Side-chain changes in a nanobody modelled against a RidA family protein

This site on a RidA family protein from Miniimonas poses a mixed chemical problem. One binder must accommodate both a helix bearing acidic and small side chains and neighbouring loops that combine aromatic, aliphatic and basic groups. All structures and binding outcomes described here come from computation, and none has been measured.

Target sequence: MTDITRTATPFSYSAAVAAGDLVFLGLHRGFGDDLVAQLDGAIEGVTATLSGYGVSLTSLVKVNVWLRDVADLPTMEHRFERYFPGGEYPARMTATTQFFDADCLVMVEGIAYRGPQG

Starting nanobody: DVQLVESGGGLVQAGGSLGLSCAASGTDEYAVRMGWYRQAPGKQREMVATSSLLGIIKYADSAKGRFTISRDNAKNTVYLQMNSLKPEDTAVYYCNYELGGFEYGPINYWGQGTQVTVSS

Co-folded model of the target and the binder:
Amino acid sequence: MTDITRTATPFSYSAAVAAGDLVFLGLHRGFGDDLVAQLDGAIEGVTATLSGYGVSLTSLVKVNVWLRDVADLPTMEHRFERYFPGGEYPARMTATTQFFDADCLVMVEGIAYRGPQG
Amino acid sequence: DVQLVESGGGLVQAGGSLGLSCAASGTDEYAVRMGWYRQAPGKQREMVATSSLLGIIKYADSAKGRFTISRDNAKNTVYLQMNSLKPEDTAVYYCNYELGGFEYGPINYWGQGTQVTVSS
Repeated sequence: MTDITRTATPFSYSAAVAAGDLVFLGLHRGFGDDLVAQLDGAIEGVTATLSGYGVSLTSLVKVNVWLRDVADLPTMEHRFERYFPGGEYPARMTATTQFFDADCLVMVEGIAYRGPQG
Repeated sequence: DVQLVESGGGLVQAGGSLGLSCAASGTDEYAVRMGWYRQAPGKQREMVATSSLLGIIKYADSAKGRFTISRDNAKNTVYLQMNSLKPEDTAVYYCNYELGGFEYGPINYWGQGTQVTVSS
């Protein structure tokens, strides 16, 4: 039967919820002075969360990237190439939004495919 | 809950070397960052070296060129190789394990510390 498992945070959301073959990622962000530092931190968080399910960034099938400023789009896209060196990118939507923390420049969420579960 | 066990501290003469290790247990996730901090008597705890999951490494100025941090994700373990030790490196060395990616900031776990004493 389908199992639901969660990667908790100390807050009112899960870092991930796994349902069957899929892992649904909640918000992930990093910290630092610029977009690249914050994006690296967000992706490190995603990688860490996925490791709890035995998978890596190569298991991502979908990502949503949320930016404070659309001017950061080229920088974000260029940096994304480094996370997927084989060029096998997840499906991606990028949009802009306000964040509660005024210093936040980027957040990432997505979906990973971990394969059939017993 | 994450538990951290440091080892490798001890007494060494100036110019010598020590290797520290720290194993984390109680979690299935990799840390977004692991590192070593130190605190000498009467001083504040200070960063010595950190290593991120994506491979970003930082050293305090006092450690550059002498100390090397590394990590083994499969063993959930971080290491600090300390060479050319000086009396001013004398401190309790603490392992740090950071869970991150969270909206309101990371969660940090700390070991109990291991004493490093460098005699002149």

Numbering is sequential along each chain and follows no antibody scheme. Initially, CDR1 and CDR2 face the target helix around Glu44, while CDR3 meets the loops around Phe11 and Arg29. Each round is compared with the reference, the best design so far, and its mutations are dropped unless they improve on it.

Round 1 installs L54D, and the binder is predicted to be far inferior. In CDR2, Leu54 lies against target Asp40, Ile43 and Glu44, with a backbone hydrogen bond to Glu44. The variant cannot be placed reliably, but aspartate probably sacrifices that packing and brings a negative charge near two others.

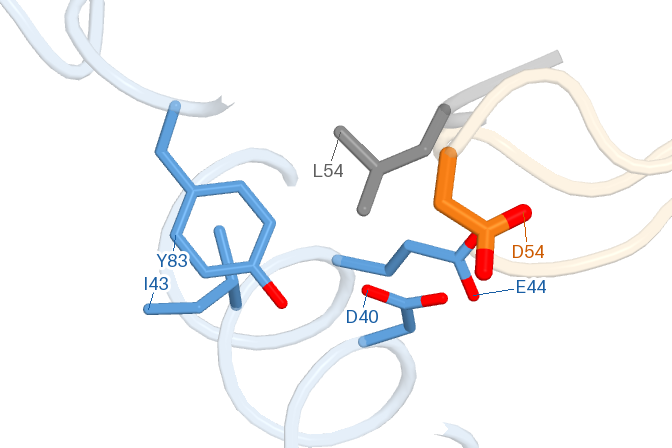
L54D overlaid on the reference pose near target Asp40, Ile43 and Glu44, with the old side chain gray, the new one orange and target residues blue. In every panel, a dashed line is a polar contact in that particular model; a bond that most other predictions lack is treated as absent in the text.

In round 2, the complex bearing G101K is expected to be much looser than the reference. Gly101 of CDR3 forms a backbone-to-backbone hydrogen bond with target Arg29. The lysine's contacts are uncertain, though so close an approach may leave little room for a long side chain.

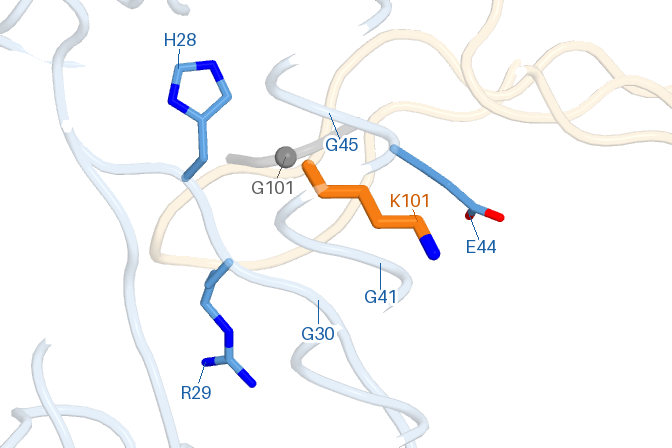
G101K with target His28, Arg29 and Glu44.

With G101Y in round 3, the binder's modelled hold loosens. No dependable pose shows whether the bond to target Arg29 survives. Since a neutral ring and a charged chain both fare worse than glycine, bulk or lost backbone freedom is a plausible cause.

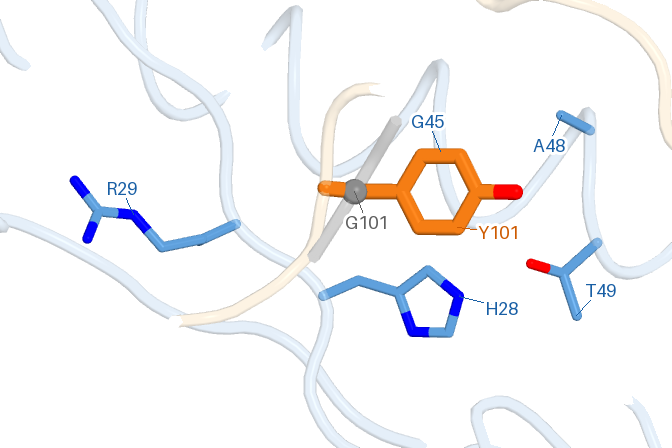
G101Y with target His28, Arg29 and Ala48.

Round 4 introduces I107L, giving a binder predicted to be inferior. Ile107 of CDR3 rests on target Pro10, whereas the variant's placement is unresolved. Leucine is equally large and nonpolar, which suggests that the position of the branch matters.

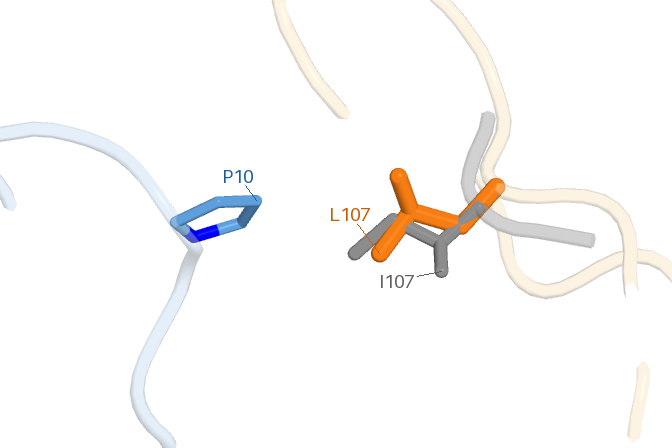
I107L with target Pro10.

In round 5, L53G yields a much looser computed complex. Leu53 of CDR2 covers Glu44, Thr47 and Ala48 on the target helix. The new geometry is uncertain, but glycine has no side chain to cover this patch and may also make the loop more mobile.

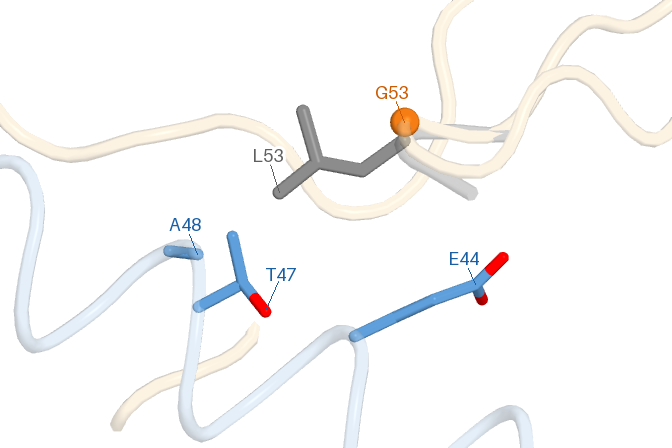
L53G overlaid on the reference pose beside target Glu44, Thr47 and Ala48.

With D28Y in round 6, the hold on the target is expected to weaken. Asp28 of CDR1 only grazes target Ser51 and Gly52, and the variant has no trustworthy pose. The contacts do not explain this loss.

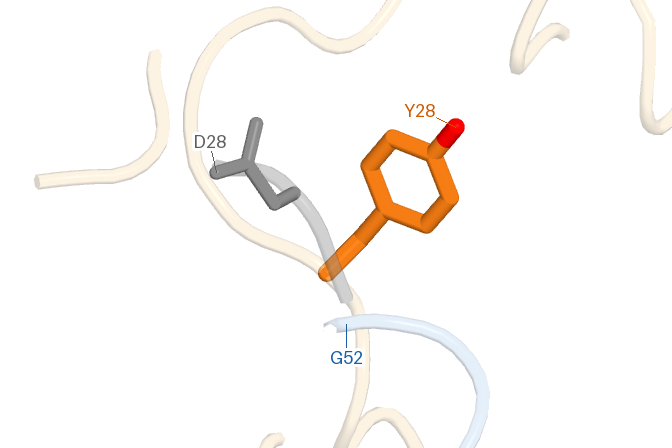
D28Y overlaid on the reference pose beside target Gly52.

Round 7 installs Y30H+L54N, and the prediction is a far inferior binder. Tyr30 of CDR1 leans on target Ser51 and hydrogen-bonds to it through the backbone, while binder Leu54 covers the helix near Ile43. Neither replacement can be located with confidence. Smaller, more polar groups may pack less well, but their effects cannot be separated.

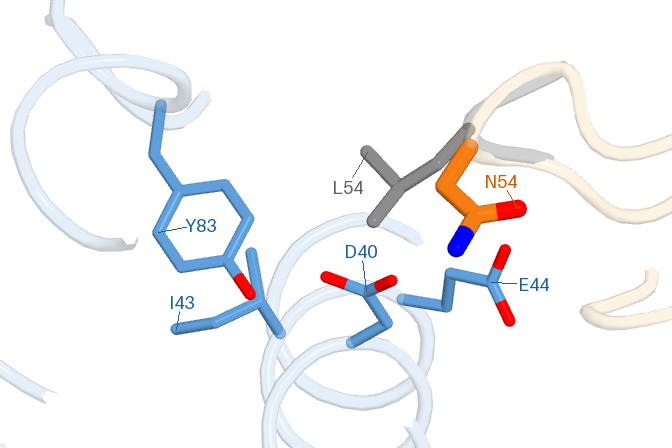
L54N overlaid on the reference pose beside target Asp40, Ile43 and Glu44.

In round 8, the complex with E29W+L54W is modelled as much looser. Glu29 of CDR1 lightly brushes target Thr7, Ala8, Ala48, Ser51 and Gly52, and the variant's arrangement is unclear. An indole may be too large for the place binder Leu54 occupies on the helix, although either tryptophan could be responsible.

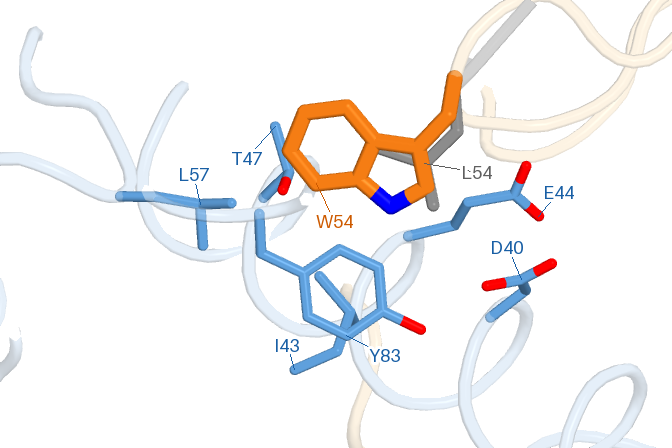
L54W overlaid on the reference pose beside target Ile43, Glu44, Thr47 and Tyr83.

With R33Y in round 9, the predicted grip slackens. Arg33 of CDR1 forms a salt bridge with target Glu44. The tyrosine's position is uncertain, but it cannot supply a positive charge, which may account for the decline.

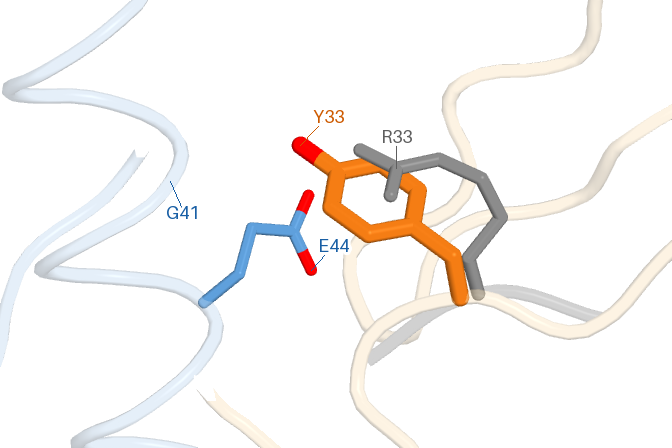
R33Y with target Gly41 and Glu44.

Round 10 introduces L53K, and the binder is expected to be far inferior. No reliable pose replaces the leucine's packing against target Glu44, Thr47 and Ala48. Together with the glycine result, this suggests that the patch needs nonpolar cover, despite the nearby acid.

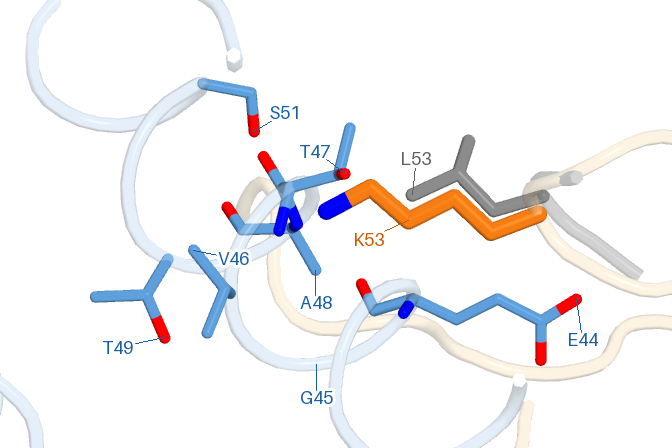
L53K overlaid on the reference pose beside target Glu44, Thr47 and Ala48.

In round 11, the complex bearing Y30F is predicted to be about as tight as the reference. Phe30 still touches target Ser51 and adds Ala48, but loses the backbone hydrogen bond to Ser51. Binder Phe102 gains contact with target Pro10. Meanwhile, binder Leu53 leaves target Glu44, and Leu54 loses both its packing against Asp40 and its backbone bond to Glu44. Gains and losses appear to cancel, and the starting design remains the reference.

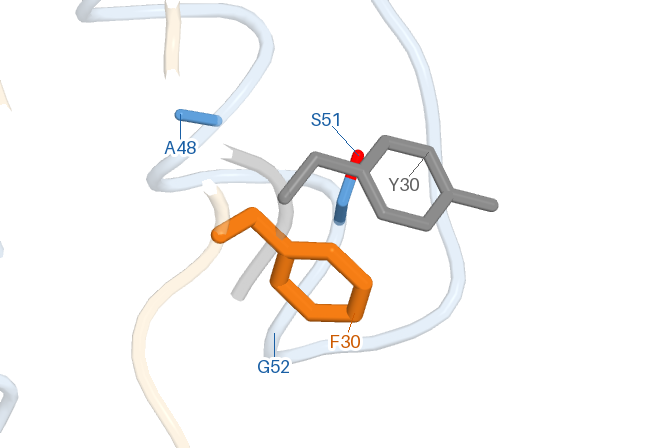
Y30F with target Ala48, Ser51 and Gly52.

With E103I in round 12, the modelled hold tightens. Glu103 of CDR3 lies against target Leu27 and Met107, with backbone hydrogen bonds to Tyr13 and Arg29. Isoleucine keeps both bonds and the Leu27 contact, and exchanges Met107 for the rings of Phe11 and Tyr13. This largely nonpolar pocket probably suits a hydrocarbon better than a carboxylate, which is costly to remove from water. E103I is carried forward.

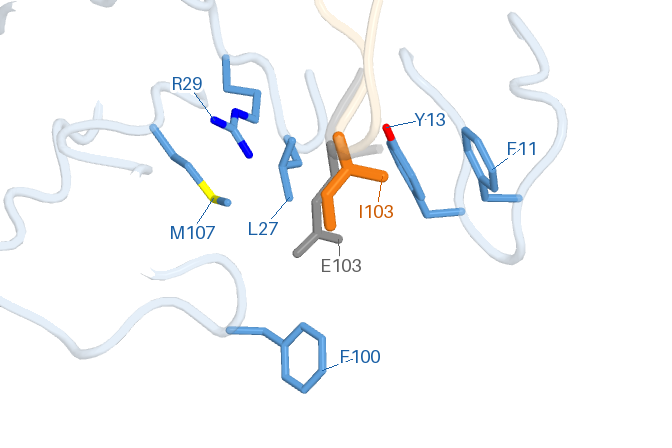
E103I with target Phe11, Tyr13, Leu27 and Met107.

Round 13 installs I107L on the new reference, and the binder is again predicted to be inferior. Leucine retains the contact with target Pro10, and binder Tyr104 gains one with target Phe100. However, two backbone hydrogen bonds disappear, from binder Tyr30 to target Ser51 and from binder Gly101 to target Arg29. The altered branching may shift how the whole nanobody sits.

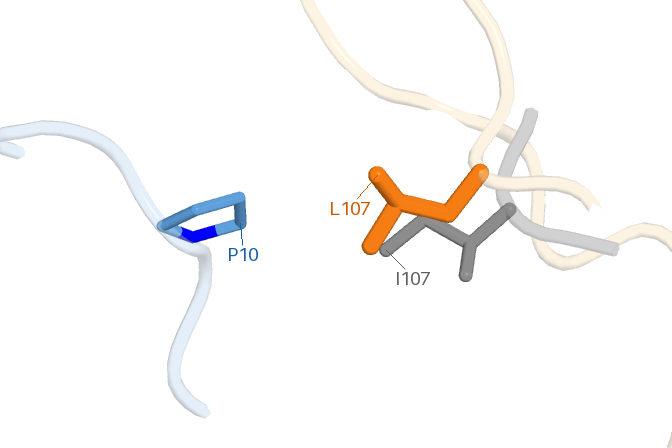
I107L beside target Pro10.

In round 14, Y30L+R33K gives a tighter computed complex. Binder Leu30 settles against target Ala48, giving up the tyrosine's packing and backbone bond at Ser51. Binder Arg33 only skims target Glu44 in this reference, and Lys33 keeps the charge without any persistent target contact. These contacts do not clearly explain the gain, and neither mutation can be credited alone. Both join the reference.

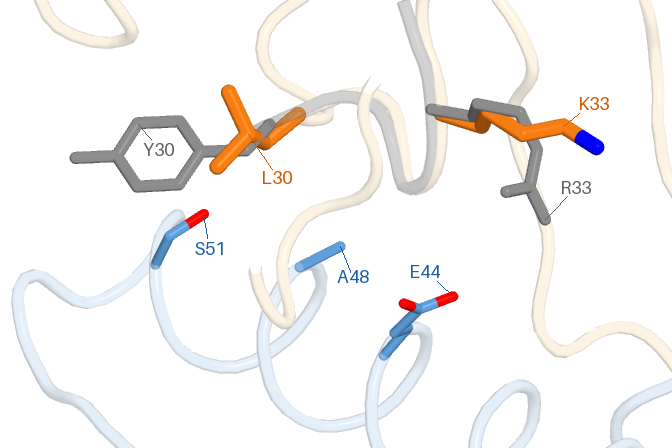
Y30L+R33K with target Glu44, Ala48 and Ser51.

With E29R in round 15, the binder's hold is expected to strengthen. Binder Glu29 makes only glancing contact with target Thr7 and Ala8, whereas arginine hydrogen-bonds to the Ala8 backbone. Its reach and its ability to donate hydrogen bonds plausibly explain the benefit. Binder Leu30 also gains a backbone bond to target Ser51, while binder Pro106 loses contact with target Phe31. E29R is retained.

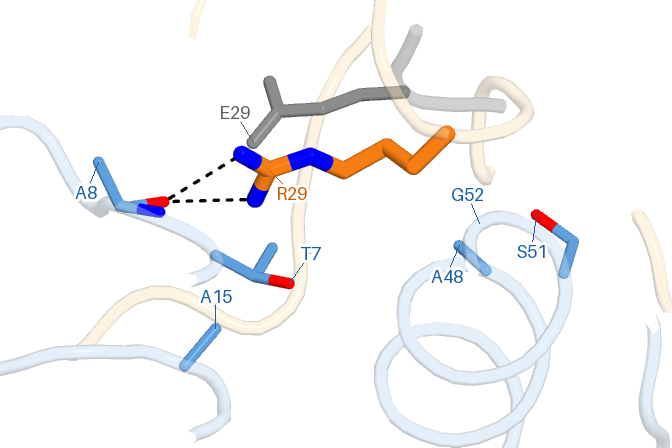
E29R with target Thr7, Ala8 and Ser51.

Round 16 introduces R29N+G105L, and the predicted binder is far inferior. In the reference, binder Arg29 bonds to target Ala8, and Gly105 of CDR3 just reaches target Phe31. The variant cannot be positioned reliably. Asparagine may be too short for the bond, or leucine may distort CDR3, and the pair leaves the cause open.

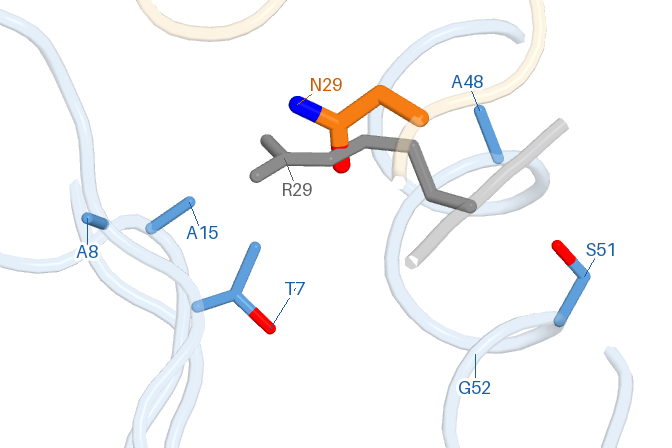
R29N with target Thr7, Ala8 and Ser51.

The best design is that of round 15, E29R+Y30L+R33K+E103I. It is predicted to bind far better than the starting nanobody, and its interface is modelled with confidence.

Final nanobody: DVQLVESGGGLVQAGGSLGLSCAASGTDRLAVKMGWYRQAPGKQREMVATSSLLGIIKYADSAKGRFTISRDNAKNTVYLQMNSLKPEDTAVYYCNYELGGFIYGPINYWGQGTQVTVSS

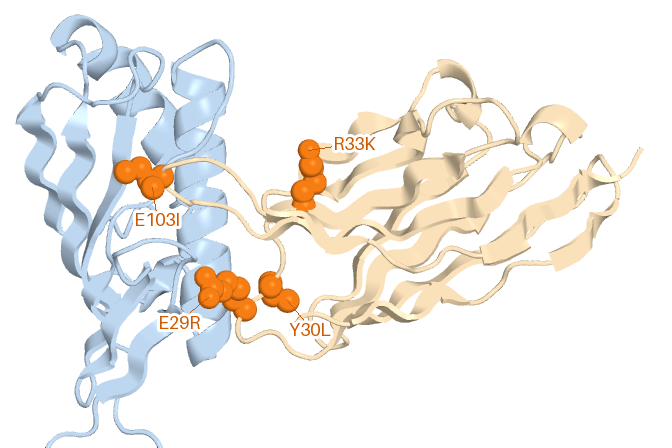
The final complex, with the target pale blue, the binder pale orange and the side chains that differ from the start as orange spheres.

For this target, the predictions favor a CDR3 that presents nonpolar groups. Ile103 sits among target Phe11, Tyr13 and Leu27, while binder Phe102, Tyr104 and Ile107 together cover the target stretch from Thr9 to Phe11. Glycine at binder position 101 makes a backbone bond to target Arg29. Along the helix, they favor leucines at binder positions 53 and 54, with Val32 and Ser52 also engaging target Glu44. In CDR1, they favor a long hydrogen-bond donor at position 29 to reach target Ala8, along with the pairing of Leu30 and Lys33.

The predictions disfavor glycine or lysine at binder position 53, aspartate at 54, large side chains at 101, tyrosine at 28 or 33, and even the conservative change to leucine at 107. Asparagine or tryptophan at 54 and leucine at 105 also warrant caution, although each is tested only alongside another mutation.